# Binder notes: a helical minibinder on bacterial ATP synthase subunit delta

The site on this target poses a mixed problem. Greasy side chains from several helices form a surface that wants to be covered, while acidic and polar groups beside them lose water when a binder lands and need something in return. A binder has to fill the first without stranding the second. Every structure and every binding outcome on this page is computed; none has been measured.

Target, ATP synthase subunit delta: MQEGTVGRRYARALLSSLEKESEGKLTQLEGELSAVAALLDRRQGHGDFRQAMLNPIFNVEQRKAVLKAIGDALKLDATTTRFLTLLVDKERMPQLPAIAAAFRDEVDHRVGRVRATILTAKPLSPSALADIVRGLEQRTGKRVVPDVAVDASVIAGVRAKIGGTVFDATVRARLDRLRAEFQVQ

Starting minibinder, 66 residues: MPTDEEREERQREIAERFARAVESGDEDEVRRTYRELRRVALPEDRPKILGEYVKGMIEVRAMNAQ

Modelled complex:
Amino acid sequence: MQEGTVGRRYARALLSSLEKESEGKLTQLEGELSAVAALLDRRQGHGDFRQAMLNPIFNVEQRKAVLKAIGDALKLDATTTRFLTLLVDKERMPQLPAIAAAFRDEVDHRVGRVRATILTAKPLSPSALADIVRGLEQRTGKRVVPDVAVDASVIAGVRAKIGGTVFDATVRARLDRLRAEFQVQ
Amino acid sequence: MPTDEEREERQREIAERFARAVESGDEDEVRRTYRELRRVALPEDRPKILGEYVKGMIEVRAMNAQ
Repeated sequence: MQEGTVGRRYARALLSSLEKESEGKLTQLEGELSAVAALLDRRQGHGDFRQAMLNPIFNVEQRKAVLKAIGDALKLDATTTRFLTLLVDKERMPQLPAIAAAFRDEVDHRVGRVRATILTAKPLSPSALADIVRGLEQRTGKRVVPDVAVDASVIAGVRAKIGGTVFDATVRARLDRLRAEFQVQ
Repeated sequence: MPTDEEREERQREIAERFARAVESGDEDEVRRTYRELRRVALPEDRPKILGEYVKGMIEVRAMNAQ
């Protein structure tokens, strides 16, 4: 709960410093911040990086040395590196995942973009996926970035999720119903 | 106890194995050579070695996702 509030504050501060930057630059910085945040996830197998950032036995200078090395290896933009260094100085690296998530939301909102999780019983043809994306874009008035997964629990048709809203429809028969449902919500 | 020259030579050999493992997409070998490099490297070199490991693992996973 407090991490979400801190995450939004840091994300808004970062975005405000980028007021005149292009959509492409904002997307790049969001991707870089998310990539570094992913290194803190235990499931990603980067335990040494996680320890360097989060274990209190390491001092500020040791953490900055690791950040510099990561920035050099991954060719991070200077803005990304400066922001991460600020987080080390403010002892906010534990909140980096929340900060990165909030920054992604802020960038998406500013550029008129939403992300859709699309669950389907069978692999979708490119044309079927395009039709689903087009229908969702018509309904939301925003660009939709699909993330498709095949899920055996989906017996037939397609389930699409944008934000907290879930739609359960067949690929072809439900494009109009998906459009109508978004308009009444 | 290994001399500085012996340690540097071993580190160079392991680094070559690491580079080949990244090129070939061999995730297990990338992990093995990283652990070996971590053990033999001077403390001041460990941040750079960690950076190369992170980069190499990202590249290997991207190749293997295809």

In the starting model, the binder's helix 3 covers the greasy part. V54 lies against target L39, H46, I70 and L74, L50 against D48 and F49, P47 against A65 and V66, K55 against A73, and M57 against H46. The polar part is met by Y34 and R38 on helix 2, which hydrogen-bond and salt-bridge to target D48 respectively, and by R61 on helix 3, whose side chain hydrogen-bonds to the backbone of target Q44. Each round below changes the template, meaning the best design so far.

1. Round 1 makes two substitutions on helix 3: K to N at position 48 and K to G at position 55. Model output for the pair: severely impaired binding to the target. The template stays as it was. K55 rests on target A73 and K48 only grazes A69; the variant has no reliable modelled pose, so no new contacts can be read. Glycine has no side chain to cover A73 and tends to loosen a helix, a likely but unisolated part of the loss.

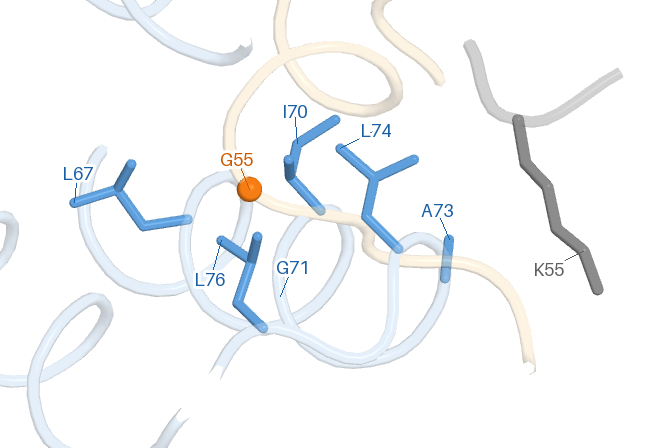
K to G at position 55, laid onto the earlier pose near target A73 and L74, with the old side chain in gray, the new one in orange and the target in blue. Dashes in these pictures mark polar contacts in a single prediction; the discussion ignores those that don't recur across predictions.

2. Round 2 makes V to I at position 54 and M to L at position 57. Predicted affinity after this pair stands below that of the running best, a plain drop, and neither substitution is kept. I54 still covers target L39 and I70 and picks up F49, but loses H46 and L74. L57 only grazes H46, where M57 lay firmly against it. Both new side chains are greasy, so the loss probably reflects shape more than polarity.

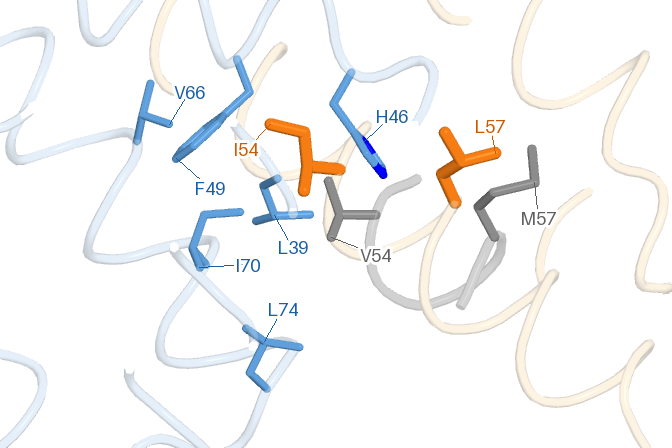
V to I at position 54 and M to L at position 57, beside target L39, H46, I70 and L74.

3. Round 3 is a single substitution, L to F at position 50. With F50 in place, predicted binding is far weaker than for the running best, so L50 remains. L50 sits on target D48 and F49 in the template; with phenylalanine the model finds no trustworthy placement. As nothing else changes, the loss belongs to this position. A bulky, rigid ring may be more than the space beside D48 and F49 accepts.

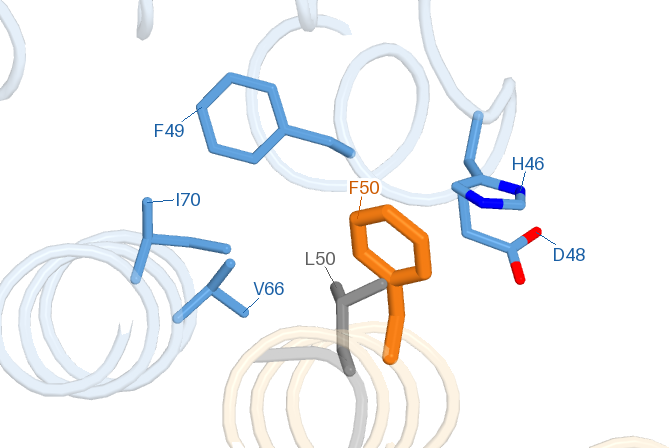
L to F at position 50, near target D48, F49 and V66.

4. Round 4 pairs K to W at position 55 with R to L at position 61. Model output for the pair: severely impaired binding to the target. The template is unchanged. K55 covers A73, and R61 hydrogen-bonds to the backbone of target Q44. Leucine cannot make that hydrogen bond, which may contribute, but the large tryptophan arrives at the same time and the two effects cannot be separated. The predicted complex is too uncertain to show replacement contacts.

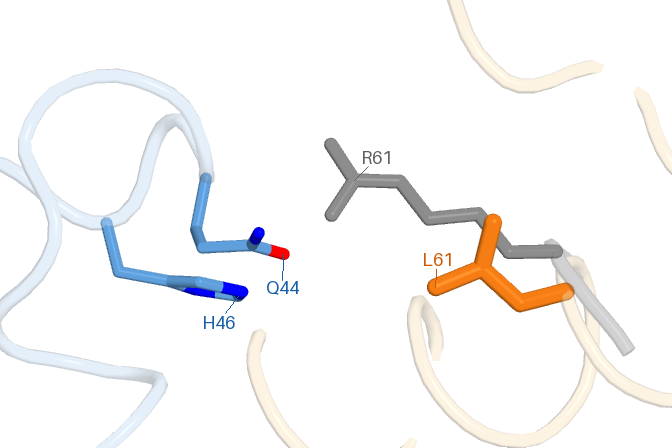
R to L at position 61, laid onto the earlier pose beside target Q44 and H46.

5. Round 5 pairs L to E at position 50 with R to K at position 61. Predicted affinity after the pair stands far below that of the running best, and both residues revert. L50 covers D48 and F49, so glutamate would bring a negative charge towards the target's own acid, a plausible source of repulsion. Lysine keeps the positive charge at position 61, yet its share in the result is unknown, and no dependable pose emerges.

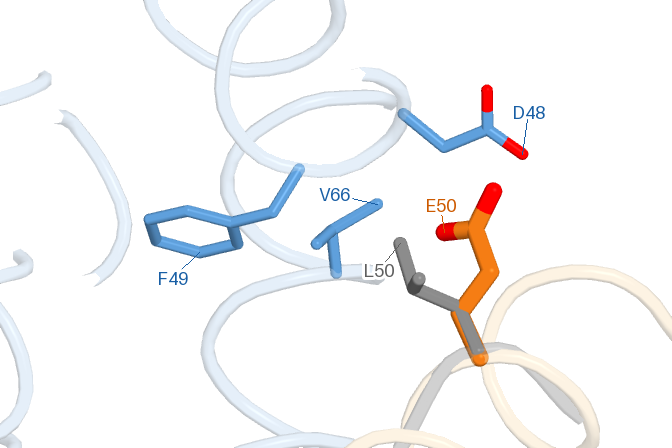
L to E at position 50, laid onto the earlier pose near target D48, F49 and V66.

6. Round 6 is E to A at position 52, on helix 3. With A52 in place, predicted binding to the target is stronger than for the running best, and the substitution is carried forward. The contacts do not explain it: E52 grazes target A73 and A52 does the same. Removing a charge at the edge of a greasy patch may help, but that is only a guess.

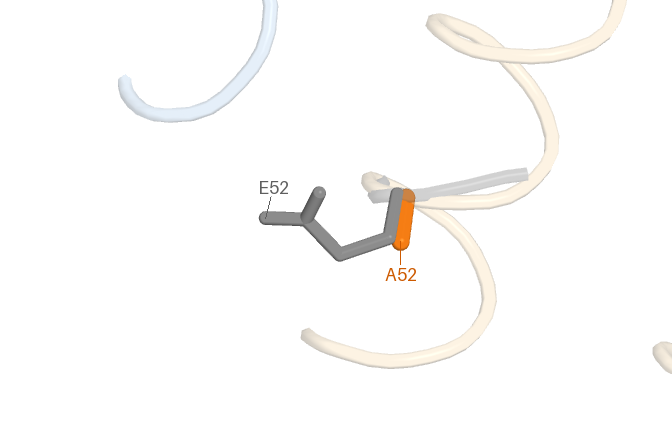
E to A at position 52, with no target residue close enough to be drawn.

7. Round 7 makes three substitutions on helix 3: V to I at position 54, K to N at position 55 and I to V at position 58. Model output for the trio: severely impaired binding to the target. The template, now carrying A52, stands. V54 covers L39, H46 and I70, K55 covers A73, and I58 lightly touches L74. No settled pose replaces these contacts. Asparagine is shorter than lysine and valine smaller than isoleucine, so lost coverage is a fair suspicion, with no single culprit shown.

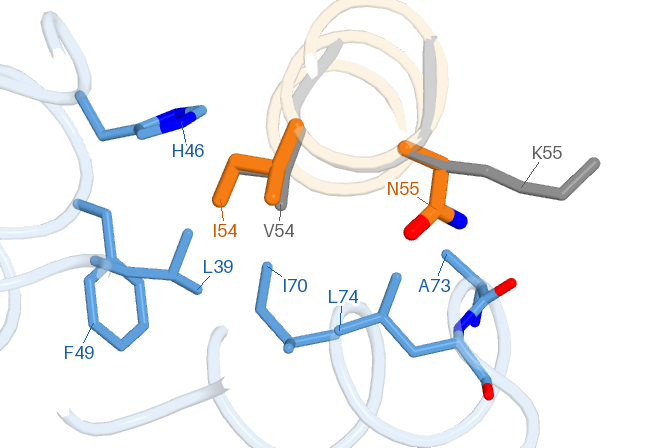
V to I at position 54 and K to N at position 55, laid onto the earlier pose near target L39, I70 and A73.

8. Round 8 combines V to M at position 54, K to R at position 55 and R to N at position 61. Predicted affinity after the trio stands far below that of the running best, and none is kept. Here the binder is modelled in a different pose. M54 covers D48, F49, V66 and I70, R55 forms a salt bridge with D48, and N61 lies against target E61 and Q62 rather than bonding to Q44. The new salt bridge evidently does not make up for the altered fit.

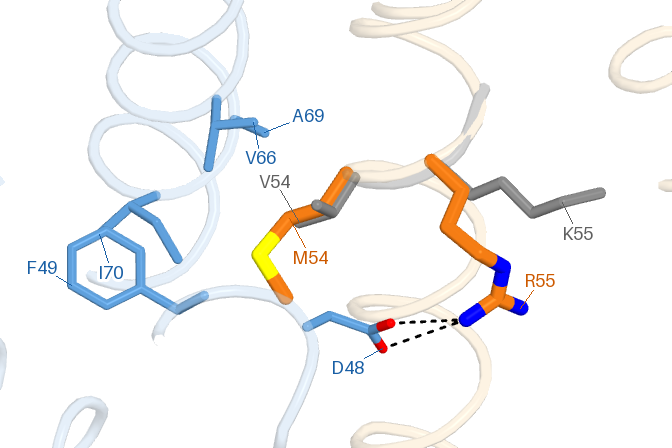
V to M at position 54 and K to R at position 55 in the new pose, with the old binder laid over it, near target D48, F49 and I70.

9. Round 9 is E to R at position 8, on helix 1. With R8 in place, predicted binding is about the same as for the running best, and the template keeps E8. Neither side chain has a lasting contact with the target, so even a full reversal of charge has little to act on here.

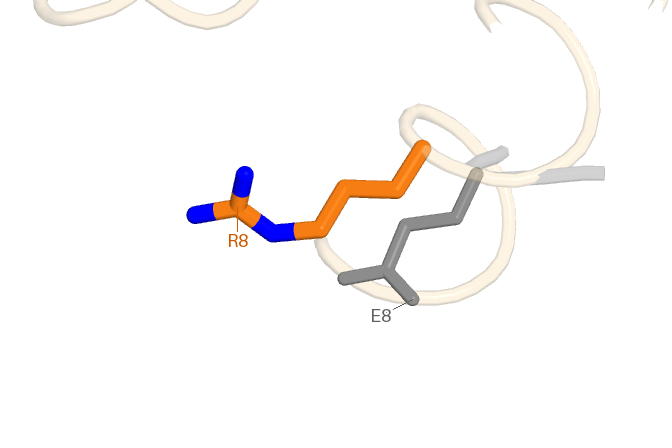
E to R at position 8, with no target residue close enough to be drawn.

10. Round 10 pairs E to A at position 9, on helix 1, with G to A at position 51, on helix 3. Model output for the pair: improved binding to the target. Both are carried forward. Position 9 has no steady target contact before or after. At position 51, glycine only brushes A69, I70 and A73, while alanine settles against A69 and I70. The added methyl group probably helps by filling a small space, though the pair was not separated.

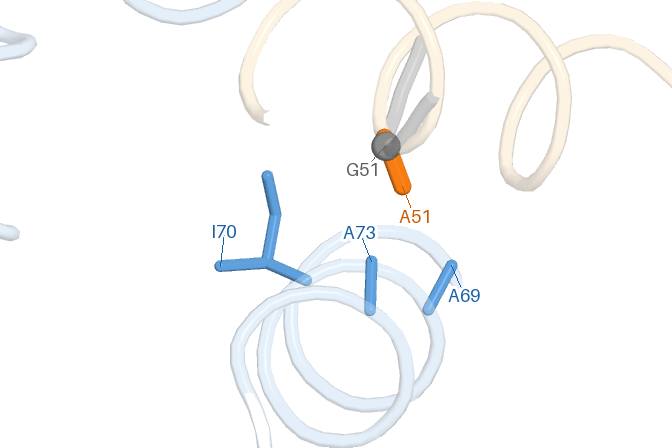
G to A at position 51, beside target A69, I70 and A73.

11. Round 11 pairs L to F at position 50 with K to V at position 55. Predicted affinity after the pair stands far below that of the running best, so the template holds. L50 covers D48 and F49, and K55 now covers both A73 and L74. No convincing pose forms with the new residues. The bulk of phenylalanine is again a reasonable suspect, since it fails alone in round 3; what valine adds is unclear.

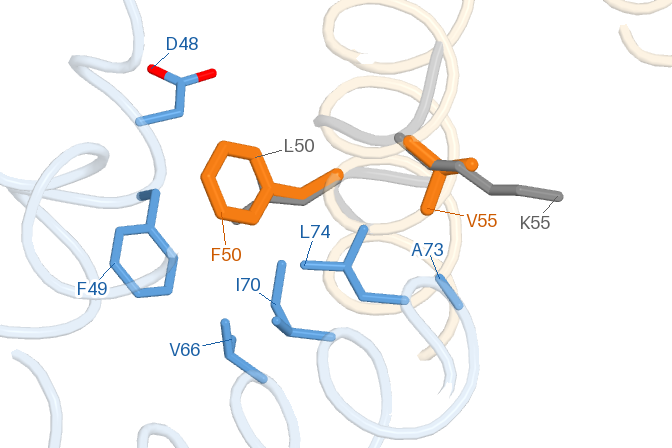
L to F at position 50 and K to V at position 55, laid onto the earlier pose near target D48, F49, A73 and L74.

12. Round 12 pairs V to F at position 54 with K to Y at position 55. With both in place, predicted binding is far weaker than for the running best, and both revert. V54 fits against L39, H46 and I70, and K55 against A73 and L74. Two neighbouring residues become large aromatics at once, which may crowd the surface, but the modelled complex is too uncertain to say which matters more.

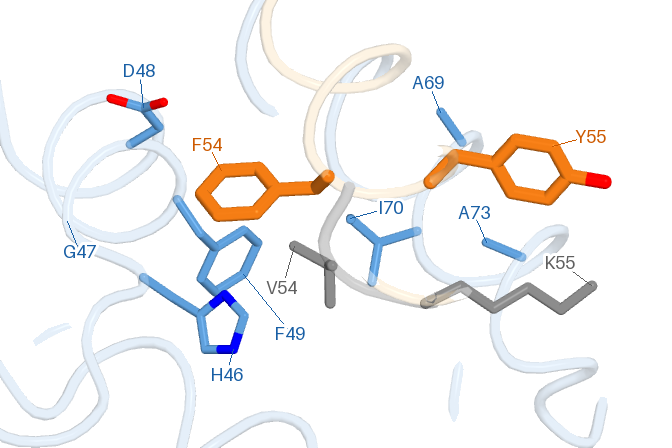
V to F at position 54 and K to Y at position 55, near target H46, F49, I70 and A73.

13. Round 13 makes three substitutions: E to R at position 29 on helix 2, and R to F at position 46 and Y to H at position 53 on helix 3. Model output for the trio: improved binding to the target. All three are carried forward. R46 has no steady contact, whereas F46 covers target V66. H53 still just touches G45, and R29 stays clear of the target. L50 also gains V66, and I58 gains L74. Greasy contact at V66 is the likeliest benefit, but the three were not tested apart.

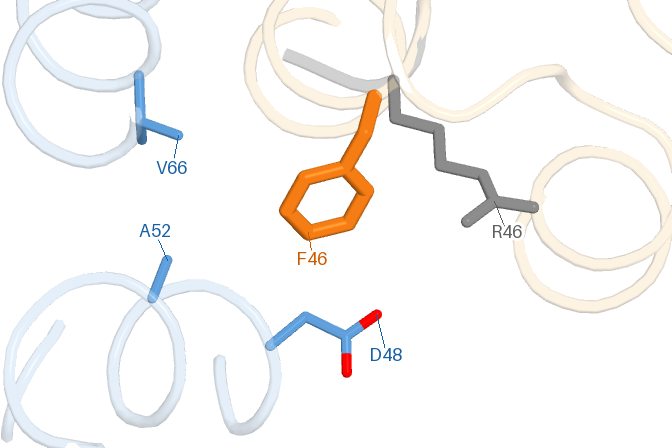
R to F at position 46, near target V66, A52 and D48.

14. Round 14 is a single substitution, V to E at position 54. Predicted affinity after it stands far below that of the running best, and V54 stays. Valine lies against L39, H46 and I70; with glutamate no firm pose remains. The loss belongs to this position alone. A charged side chain placed against L39 and I70 would have to give up water with little return.

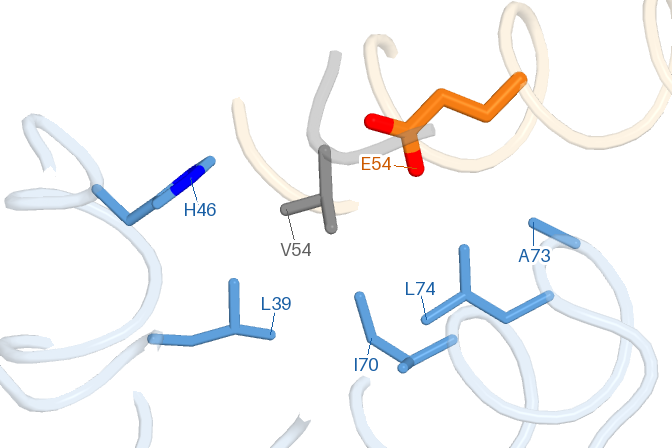
V to E at position 54, laid onto the earlier pose near target L39, H46 and I70.

15. Round 15 combines Y to L at position 34, F to K at position 46 and V to A at position 54. With all three in place, predicted binding is far weaker than for the running best, and none is kept. Leucine cannot hydrogen-bond to D48 as Y34 does, lysine replaces the greasy ring on V66, and alanine covers less of L39, H46 and I70. Each loss is plausible; their shares are unknown, and the pose is unreliable.

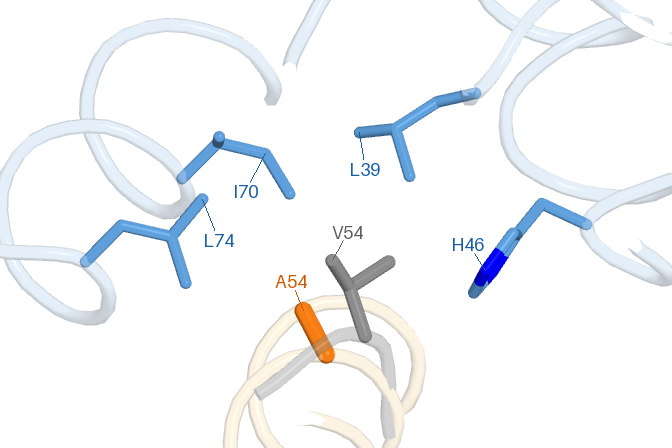
V to A at position 54, laid onto the earlier pose near target L39, H46 and I70.

16. Round 16 pairs F to V at position 46 with M to Q at position 57. Model output for the pair: severely impaired binding to the target. The template is unchanged. F46 covers V66 and M57 covers H46, and no clear pose shows what their replacements do. Valine is greasy but smaller than phenylalanine, and glutamine is more polar than methionine, so reduced greasy cover may be to blame at either position.

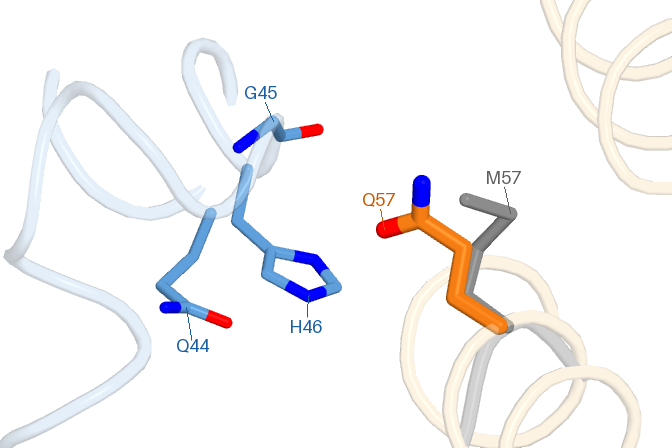
M to Q at position 57, laid onto the earlier pose beside target H46, Q44 and G45.

17. Round 17 pairs V to S at position 54 with K to I at position 55. Predicted affinity after the pair stands far below that of the running best, and both revert. Serine is smaller and more polar than the valine that covers L39, H46 and I70, a likely handicap. Isoleucine is greasy, yet does not rescue the pair beside A73 and L74. Again, the model offers no dependable pose.

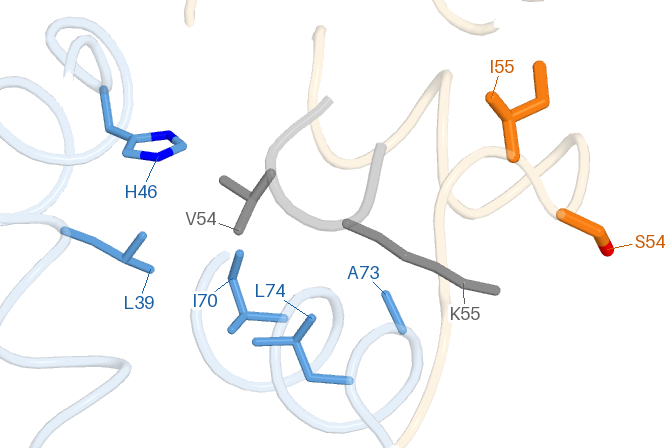
V to S at position 54 and K to I at position 55, laid onto the earlier pose near target L39, I70, A73 and L74.

The overall best is the template after round 13, carrying A9, R29, F46, A51, A52 and H53. It is predicted to bind far better than the starting design, with a confident modelled interface.

Best design: MPTDEEREARQREIAERFARAVESGDEDRVRRTYRELRRVALPEDFPKILAAHVKGMIEVRAMNAQ

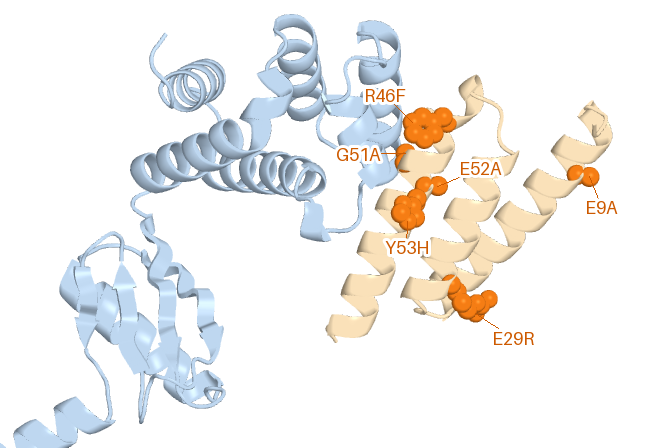
The whole complex, with the target in pale blue, the binder in pale orange and the side chains that differ from the start as orange spheres.

What this target wants from a binder, as far as the predictions go, is a closely fitted greasy helix with polar anchors beside it. Position 54 favors valine against L39, H46 and I70. Glutamate fails there on its own; isoleucine, methionine, phenylalanine, alanine and serine all lose in combinations. Position 50 favors leucine, with phenylalanine failing alone and glutamate failing alongside another change.

Position 55 favors the original lysine over A73 and L74: glycine, asparagine, arginine, valine, isoleucine, tyrosine and tryptophan all appear in losing sets, though never alone. Small alanines at 51 and 52 and a phenylalanine at 46 over V66 belong to the better designs, but only the alanine at 52 is tested by itself. M57 on H46 also looks worth keeping, with the same doubt about paired changes.

For the polar groups, the predictions favor keeping Y34 and R38 on D48 and R61 on the backbone of Q44. Changes at 34 and 61 occur only in losing combinations, and R38 is never tested. The clearest things to avoid are a negative charge at position 54 and a bulky ring at position 50. Position 8, away from the interface, tolerates a charge reversal and offers little to gain.